# A nanobody against a Roadblock/LAMTOR2 domain-containing protein

The target is a Roadblock/LAMTOR2 domain-containing protein from Chloroflexineae.

Target sequence: MNVTTILNETITSVKGAQFAGIVGTDGLGVAMAYHPATAELDLDIELAELELAELASRATAAAARIGAGFVRDLVIETDVLLMLAIQIMPGYYGVLGVLSEMANLGKARFALQAMVERLRTEL

Starting nanobody, numbered sequentially rather than by an antibody scheme: QWQLVESGGGLVQAGGSLRLSCTASGFTVESHEMGWYRQTAGNEREWVAFIDIDGLTMYADSVKGRFTISRDNAKNTVYLQMNSLKPEDTAVYYCAARQPNRPSLSWGQGTPVTVSS

Folding the sequences together gives this model.
Amino acid sequence: MNVTTILNETITSVKGAQFAGIVGTDGLGVAMAYHPATAELDLDIELAELELAELASRATAAAARIGAGFVRDLVIETDVLLMLAIQIMPGYYGVLGVLSEMANLGKARFALQAMVERLRTEL
Amino acid sequence: QWQLVESGGGLVQAGGSLRLSCTASGFTVESHEMGWYRQTAGNEREWVAFIDIDGLTMYADSVKGRFTISRDNAKNTVYLQMNSLKPEDTAVYYCAARQPNRPSLSWGQGTPVTVSS
């Protein structure tokens, strides 16, 4: 099973999911999948991925500076989009973006955790 | 030159079936995510069905159980089998393609489908 399929299955499993992917700390998407209907949104989904990766990098640095260990996950809930990031390995994050109006945080977090576990197995 | 050409649209009675075809030239359907969308007059295009490079399929709720997307790599063609058609399925149907990792779609010209009551 390849990376693209893991990402698309995650999108299918979460009501309102718009994107799922692997991003690096430099903000570049390593692998990304988009819901087929995402093109109809007036959101800048590609910028959302970049900003989420940058915030995850900053959170990691902040945790290190205060001696709090590793960041387990990052959750950003806006009026429109619920965004989550979980570290796969040093320098790489699994990401998931879900429309806030349809989102269930517990289900989204669980699905992203499962996605990250599957991605670690394929690596 | 990239091209997607839909065919198979037409007039069909409610409850009937129709199979749409989308033949690609300039690229292989095997290497692309492929989808079907539809548009009624005065409305935005809506997503119908999708197949990824590994054959994973997704469907809009309004068509689940009635429509099936499939791919024939040897013919470089994607199909939409539409069963149990309803008047609400009347639309122009568009084939679309995108490369993995990118949200942007390339479109065909469309094939009209009319479902009479």

All structures and binding outcomes here are computed predictions, and none has been tested by experiment.

## The contact with target Pro36

The first variant carries F50Y. In the starting design, Phe50 of the binder's CDR2 rests against target Pro36. As far as binding the target goes, F50Y is predicted to be detrimental. The variant cannot be placed on the target with confidence, so its contacts are unknown. Tyrosine adds only a hydroxyl, which suggests that the site has little room for that group or no partner to repay its loss of water.

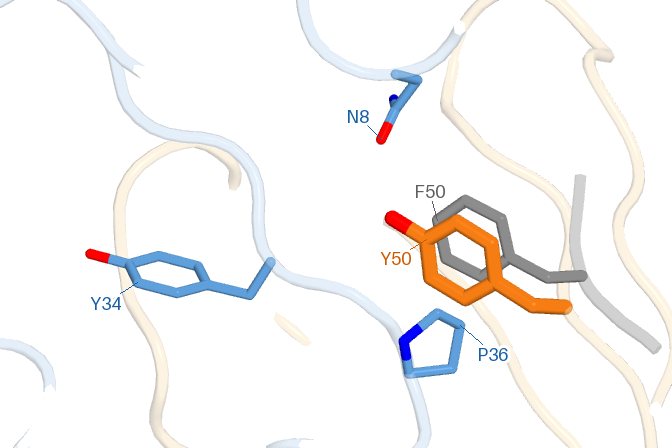
F50Y with target Asn8, Tyr34 and Pro36, showing the old side chain in gray, the new one in orange and target residues in blue. These views use one predicted model apiece and draw its polar contacts as dashes; the text follows the consensus of the predictions, so the two can differ.

F50V replaces the same ring on target Pro36 with a small, branched side chain. The predicted affinity class for F50V is severely compromised. No reliable binding mode emerges. Aromatic rings stack well against proline, and valine, although nonpolar, probably cannot cover the same surface. Phe50 stays.

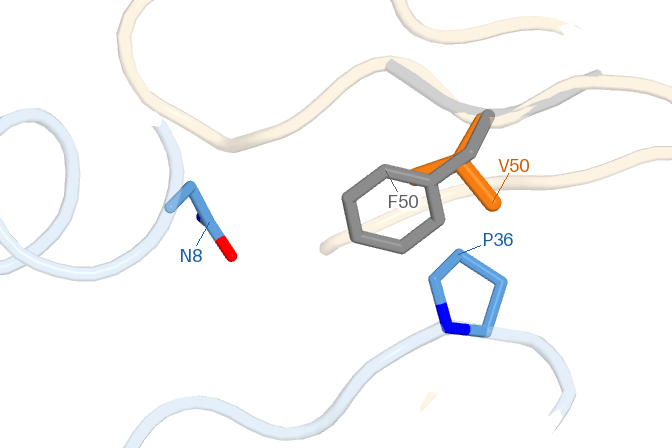
F50V, overlaid on the earlier design's pose, with target Asn8 and Pro36.

## CDR3 beside target Tyr34 and Glu46

P103E changes the CDR3 proline that lies against target Tyr34 and Glu46. With P103E installed, the nanobody is expected to be a far inferior binder. Its position on the target becomes uncertain. A likely reason is that the substitution brings a negative charge close to Glu46 while giving up the proline's packing.

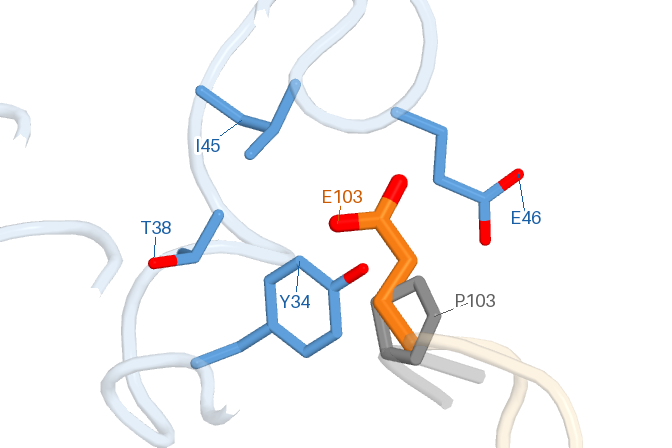
P103E with target Tyr34, Thr38, Ile45 and Glu46.

R102L alters the neighboring binder residue, Arg102, which only grazes target Tyr34. The modelled effect of R102L on binding is strongly detrimental. There is no dependable complex to inspect, and the faint original contact does not explain so large a loss. Leucine may be a poor fit for the local shape of the loop.

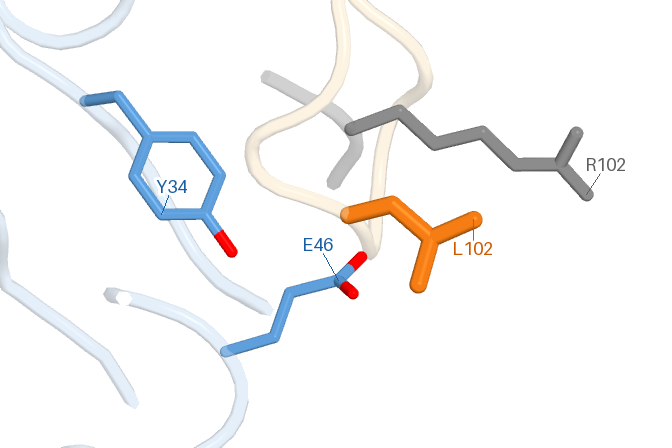
R102L with target Tyr34 and Glu46.

## The helix around target Asn8

L56D puts a carboxylate in place of binder Leu56, a CDR2 residue that leans on target Asn8 and Glu9. In summary, L56D is a predicted setback. Asp56 makes no lasting contact with the target, and binder Asp54 loses its hydrogen bond to target Thr5, although binder Met58 picks up contact with target His35. Leucine probably supplies nonpolar cover for this stretch of helix, a role that a charged side chain fills poorly.

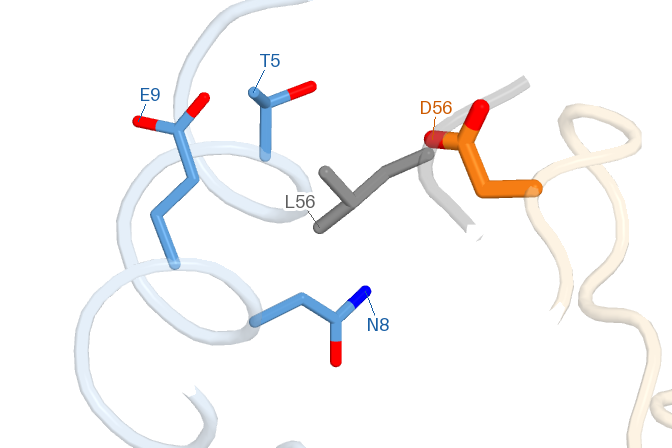
L56D with target Thr5, Asn8 and Glu9.

E33N shortens and neutralizes Glu33 in CDR1, which brushes target Thr4 and Asn8. Within the binder, this change greatly decreases the computed affinity for the target. The modelling gives no trustworthy arrangement of the two proteins. The glutamate's reach or charge may matter, but its light contacts do not account for the result.

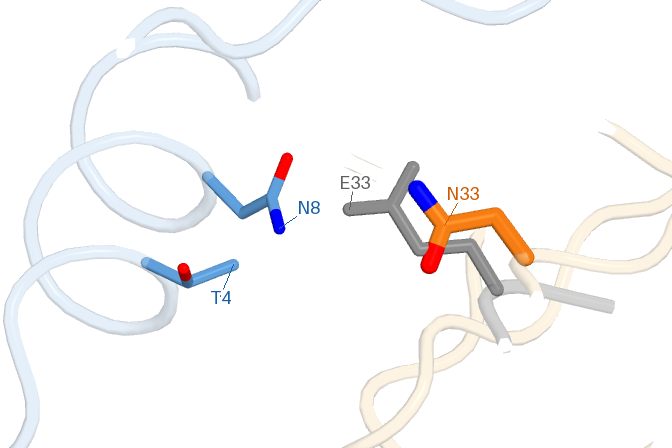
E33N with target Thr4 and Asn8.

## The target strand leading to Pro36

The starting sequence is still the best design so far, and the next variant adds both F50Y and N101D to it. Binder Phe50 sits on target Pro36, while Asn101 in CDR3 hydrogen-bonds to the backbone of target Met32. For binding the target, the pair is predicted to be highly detrimental. Neither new side chain can be located reliably. Aspartate lacks the amide hydrogens of asparagine and could not donate a bond to a backbone carbonyl. Since F50Y alone costs less, N101D probably adds to the damage.

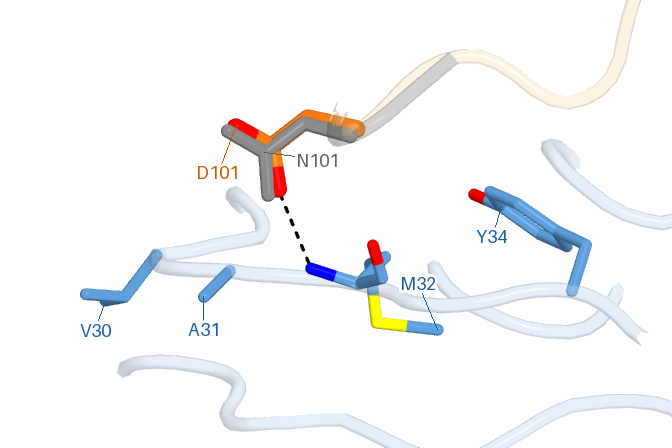
N101D with target Val30, Ala31, Met32 and Tyr34.

N101R, made alone, exchanges the amide bonded to target Met32 for a long, positively charged side chain. Predicted affinity for N101R is badly compromised. The variant has no well-defined place on the target. Arginine can donate hydrogen bonds, but it likely overshoots a backbone site that asparagine reaches comfortably.

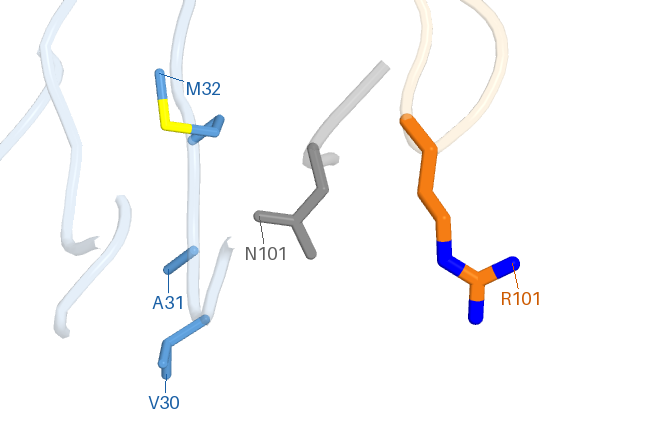
N101R with target Val30, Ala31 and Met32.

R98H changes another CDR3 residue, Arg98, which both lies against target Tyr34 and hydrogen-bonds to its backbone. With R98H in place, the design is expected to bind much less well. Its bound geometry is unresolved. Histidine is shorter and mostly uncharged, and it probably cannot span the distance to the strand.

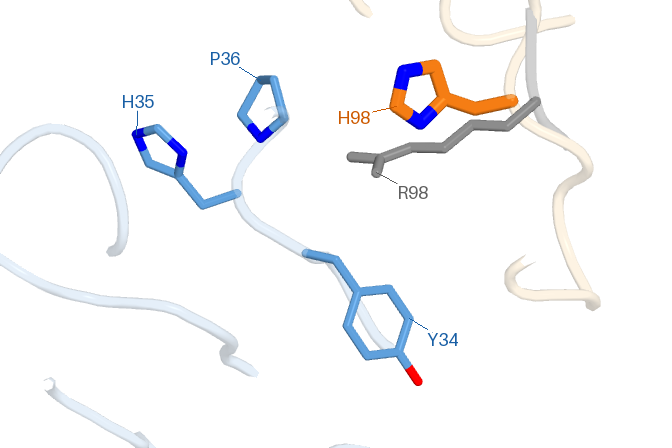
R98H, overlaid on the earlier design's pose, with target Tyr34, His35 and Pro36.

R98K puts lysine in place of the same arginine at target Tyr34. Its computed effect on binding is strongly unfavorable, again with no credible complex. Because lysine retains the positive charge, charge alone appears insufficient. The site seems to need the reach of arginine and its flat, hydrogen-donating guanidinium group.

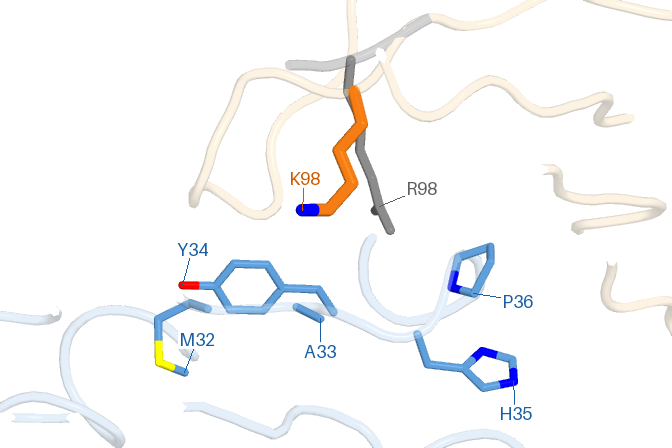
R98K with target Met32, Ala33, Tyr34, His35 and Pro36.

## The target's amino terminus

D54E lengthens binder Asp54, in CDR2, by one methylene group. The aspartate hydrogen-bonds to target Asn2 and Thr5. Overall, D54E is a predicted improvement. Glu54 keeps the bond to Asn2, gives up the one to Thr5, and now packs against both residues. The longer chain probably lets the carboxylate reach its partner while the carbon atoms settle on the target surface. This variant becomes the best design so far, and D54E is carried forward.

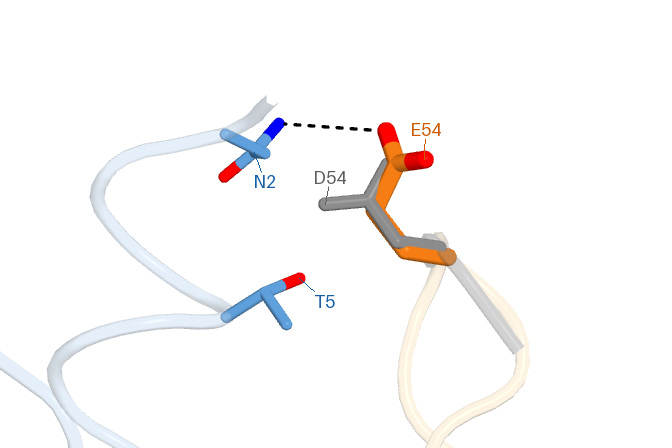
D54E with target Asn2 and Thr5.

P100H replaces Pro100, a CDR3 residue in marginal contact with target Thr4. The change decreases the binder's modelled affinity for the target. His100 touches Thr4 just as lightly, and binder Glu54 no longer rests on target Thr5. Proline restricts the backbone, so it may help shape the loop, and histidine offers no new contact in return. Pro100 is kept.

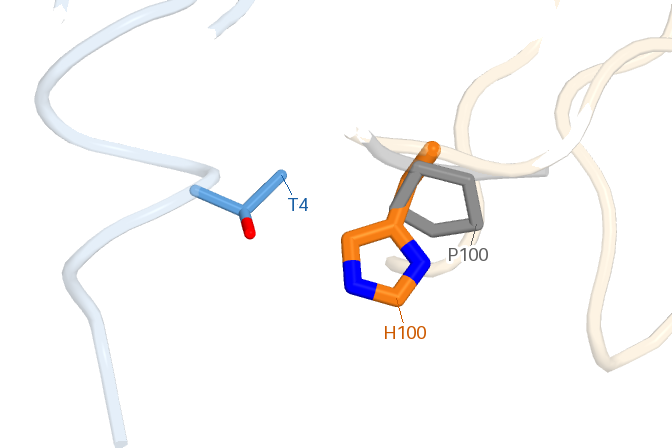
P100H with target Thr4.

## The surface from target Met32 to Glu46

N101L and P103F are made together. In the best design so far, binder Asn101 bonds to the backbone of target Met32 through both its main chain and its side chain, and binder Pro103 meets target Tyr34 and Glu46. As far as binding goes, the combination is predicted to be detrimental. Leu101 trades the hydrogen bonds for packing against target Thr4, Ala31 and Met32, while Phe103 keeps the proline's partners. Elsewhere, binder Glu33 gains a hydrogen bond to target Asn8, and binder Arg98 loses its packing on Tyr34. Nonpolar contact may be a poor exchange for bonds to the strand, but the loss cannot be assigned to either substitution alone.

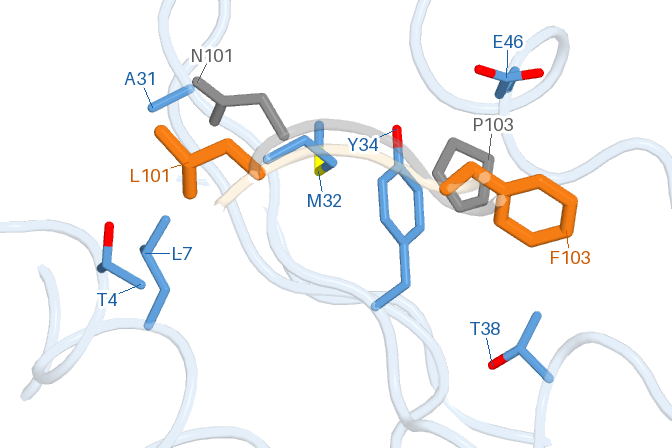
N101L and P103F with target Thr4, Leu7, Ala31, Met32, Tyr34, Thr38 and Glu46.

F50Y is now made in the design carrying Glu54, where Phe50 still covers target Pro36. In this setting, its predicted affinity class is severely compromised. Tyr50 stays on Pro36, and binder Tyr37 and Leu105 gain packing on target Pro36 and Ala39, respectively. However, binder Glu54 loses its packing on target Asn2 and Thr5, and binder Leu56 parts from target Glu9. The hydroxyl may shift the binder enough to loosen CDR2 from the amino-terminal helix, so that the cost appears away from the substituted residue.

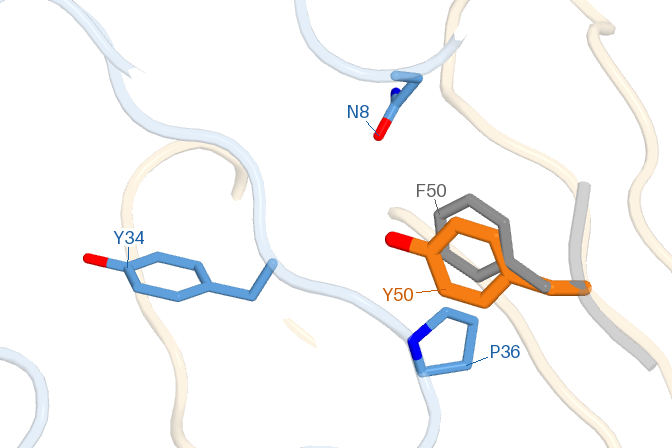
F50Y with target Asn8, Tyr34 and Pro36.

The next variant pairs F50L with P100M, changing the binder's ring on target Pro36 and its proline at the edge of target Thr4. With both installed, the nanobody is expected to prove a far poorer binder. No convincing docked structure results. Losing an aromatic face and loosening CDR3 could each contribute, and this variant does not separate them.

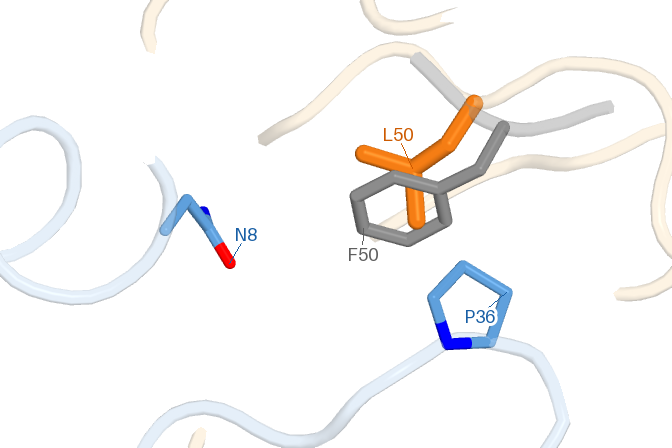
F50L with target Asn8 and Pro36.

N101I places a branched hydrocarbon where binder Asn101 bonds to the backbone of target Met32. The predicted effect of N101I on binding is highly detrimental. Its contacts cannot be assigned with confidence. Isoleucine has no side-chain hydrogen-bonding group and may also crowd the main-chain pairing. Together with the aspartate, arginine and leucine variants, this points to a preference for a small, neutral amide.

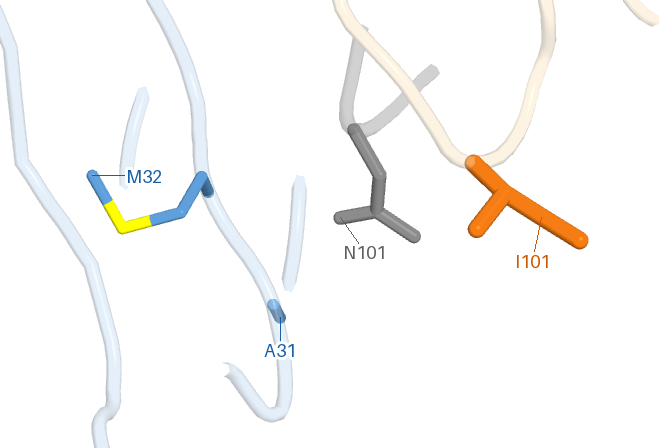
N101I with target Ala31 and Met32.

P103R and L105F come together in CDR3. In the best design so far, Pro103 lies against target Tyr34 and Glu46, and Leu105 only skims target Ala39. Taken together, the substitutions are a predicted improvement. Arg103 runs along target Tyr34, Ile45 and Glu46, forms a salt bridge with Glu46, and hydrogen-bonds to the backbone of target Thr38, Leu41 and Leu43. Phe105 covers target Pro36 and Ala39, and binder Glu54 gains a bond to the backbone of target Asn2.

Backbone carbonyls near the end of a helix, with a carboxylate close by, make a natural site for a guanidinium group, a reading that also fits the result of P103E. The broader ring at position 105 plausibly helps as well, and neither substitution can take sole credit. Both join D54E in the best design so far.

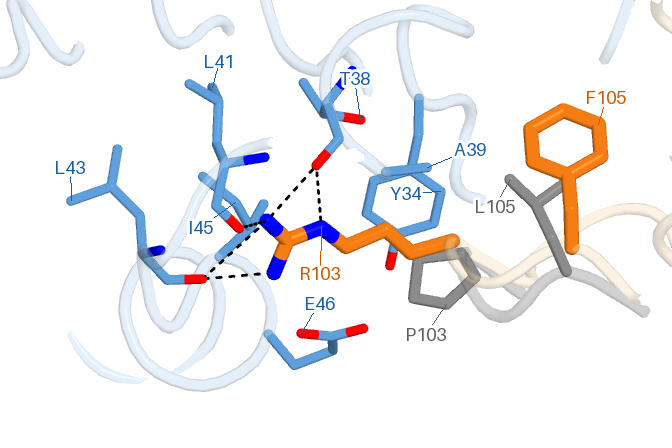
P103R and L105F with target Tyr34, Thr38, Ala39, Leu41, Leu43, Ile45 and Glu46.

## Beside target Glu9 and Tyr34

L56K introduces a positive charge where binder Leu56 rests on target Asn8 and Glu9. This change sharply decreases the binder's predicted affinity for the target. The variant finds no secure orientation, despite the apparent opportunity to pair with Glu9. Since aspartate and lysine both do worse here, leucine's nonpolar packing probably matters more than matching the nearby charge. Leu56 is retained.

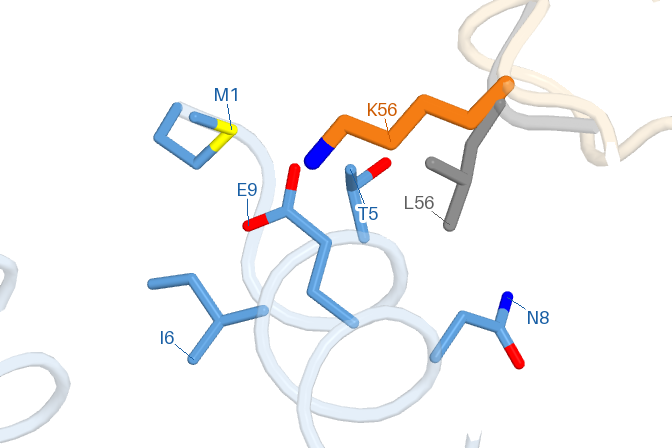
L56K, overlaid on the earlier design's pose, with target Met1, Thr5, Ile6, Asn8 and Glu9.

R102V substitutes valine for binder Arg102, which has only a glancing contact with target Tyr34. As far as binding the target goes, R102V is predicted to be beneficial, and it is carried forward. Val102 also scarcely meets Tyr34. Meanwhile, the backbone of binder Trp47 loses a hydrogen bond to target Glu40, and binder Arg98 loses its packing on Tyr34, so the contacts do not explain the gain. Valine branches next to the backbone and may steady an extended loop shape in a way that leucine does not. However, R102L was made in the starting design, so the difference could also lie in the surrounding residues.

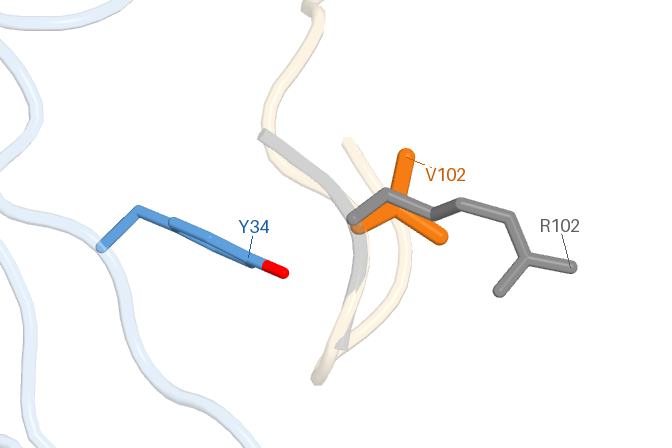
R102V with target Tyr34.

## The interface as a whole

The best design overall carries D54E, R102V, P103R and L105F. It is predicted to bind far better than the starting nanobody, and its interface is modelled with confidence.

Final sequence: QWQLVESGGGLVQAGGSLRLSCTASGFTVESHEMGWYRQTAGNEREWVAFIDIEGLTMYADSVKGRFTISRDNAKNTVYLQMNSLKPEDTAVYYCAARQPNVRSFSWGQGTPVTVSS

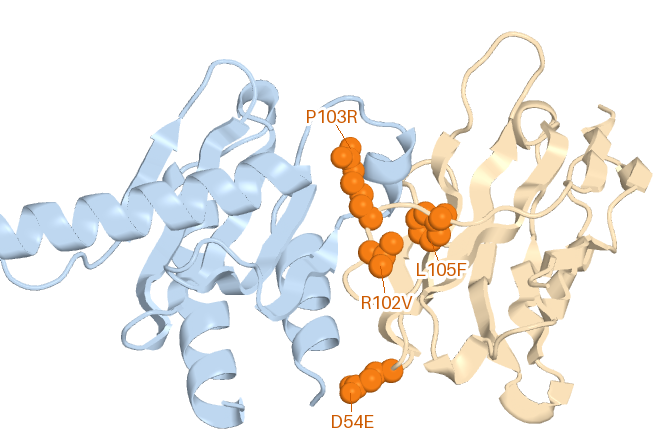
The final complex, with the target in pale blue, the binder in pale orange and the side chains changed by D54E, R102V, P103R and L105F as orange spheres.

The predictions favor a binder whose CDR3 satisfies the target's exposed backbone. Arg98 bonds to target Tyr34 and Asn101 to target Met32, and even close chemical relatives do poorly in the variants tried. Arg103 reaches the backbone of target Thr38, Leu41 and Leu43 and pairs with Glu46, although its benefit is seen only alongside Phe105.

Around target Pro36, the predictions favor a largely aromatic cradle of binder Trp47, Phe50, Met58 and Phe105, with plain phenylalanine preferred at position 50. The binder's framework adds a hydrogen bond from Tyr37 to the Pro36 backbone and a salt bridge from Arg45 to target Glu40. At the target's amino-terminal end, the favored binder residues are a glutamate at 54 for Asn2 and Thr5, a nonpolar leucine at 56 over Asn8 and Glu9, and carboxylates at 33 and 52 that hydrogen-bond to Asn8.

The predictions disfavor a hydroxyl or a smaller side chain at binder position 50, either charge at 56, an acid at 103, and the tested replacements of Glu33, Arg98 and Asn101. They also argue against treating lightly contacting loop residues as free to vary: proline is preferred at 100, and valine at 102 in the final loop, though both hardly touch the target.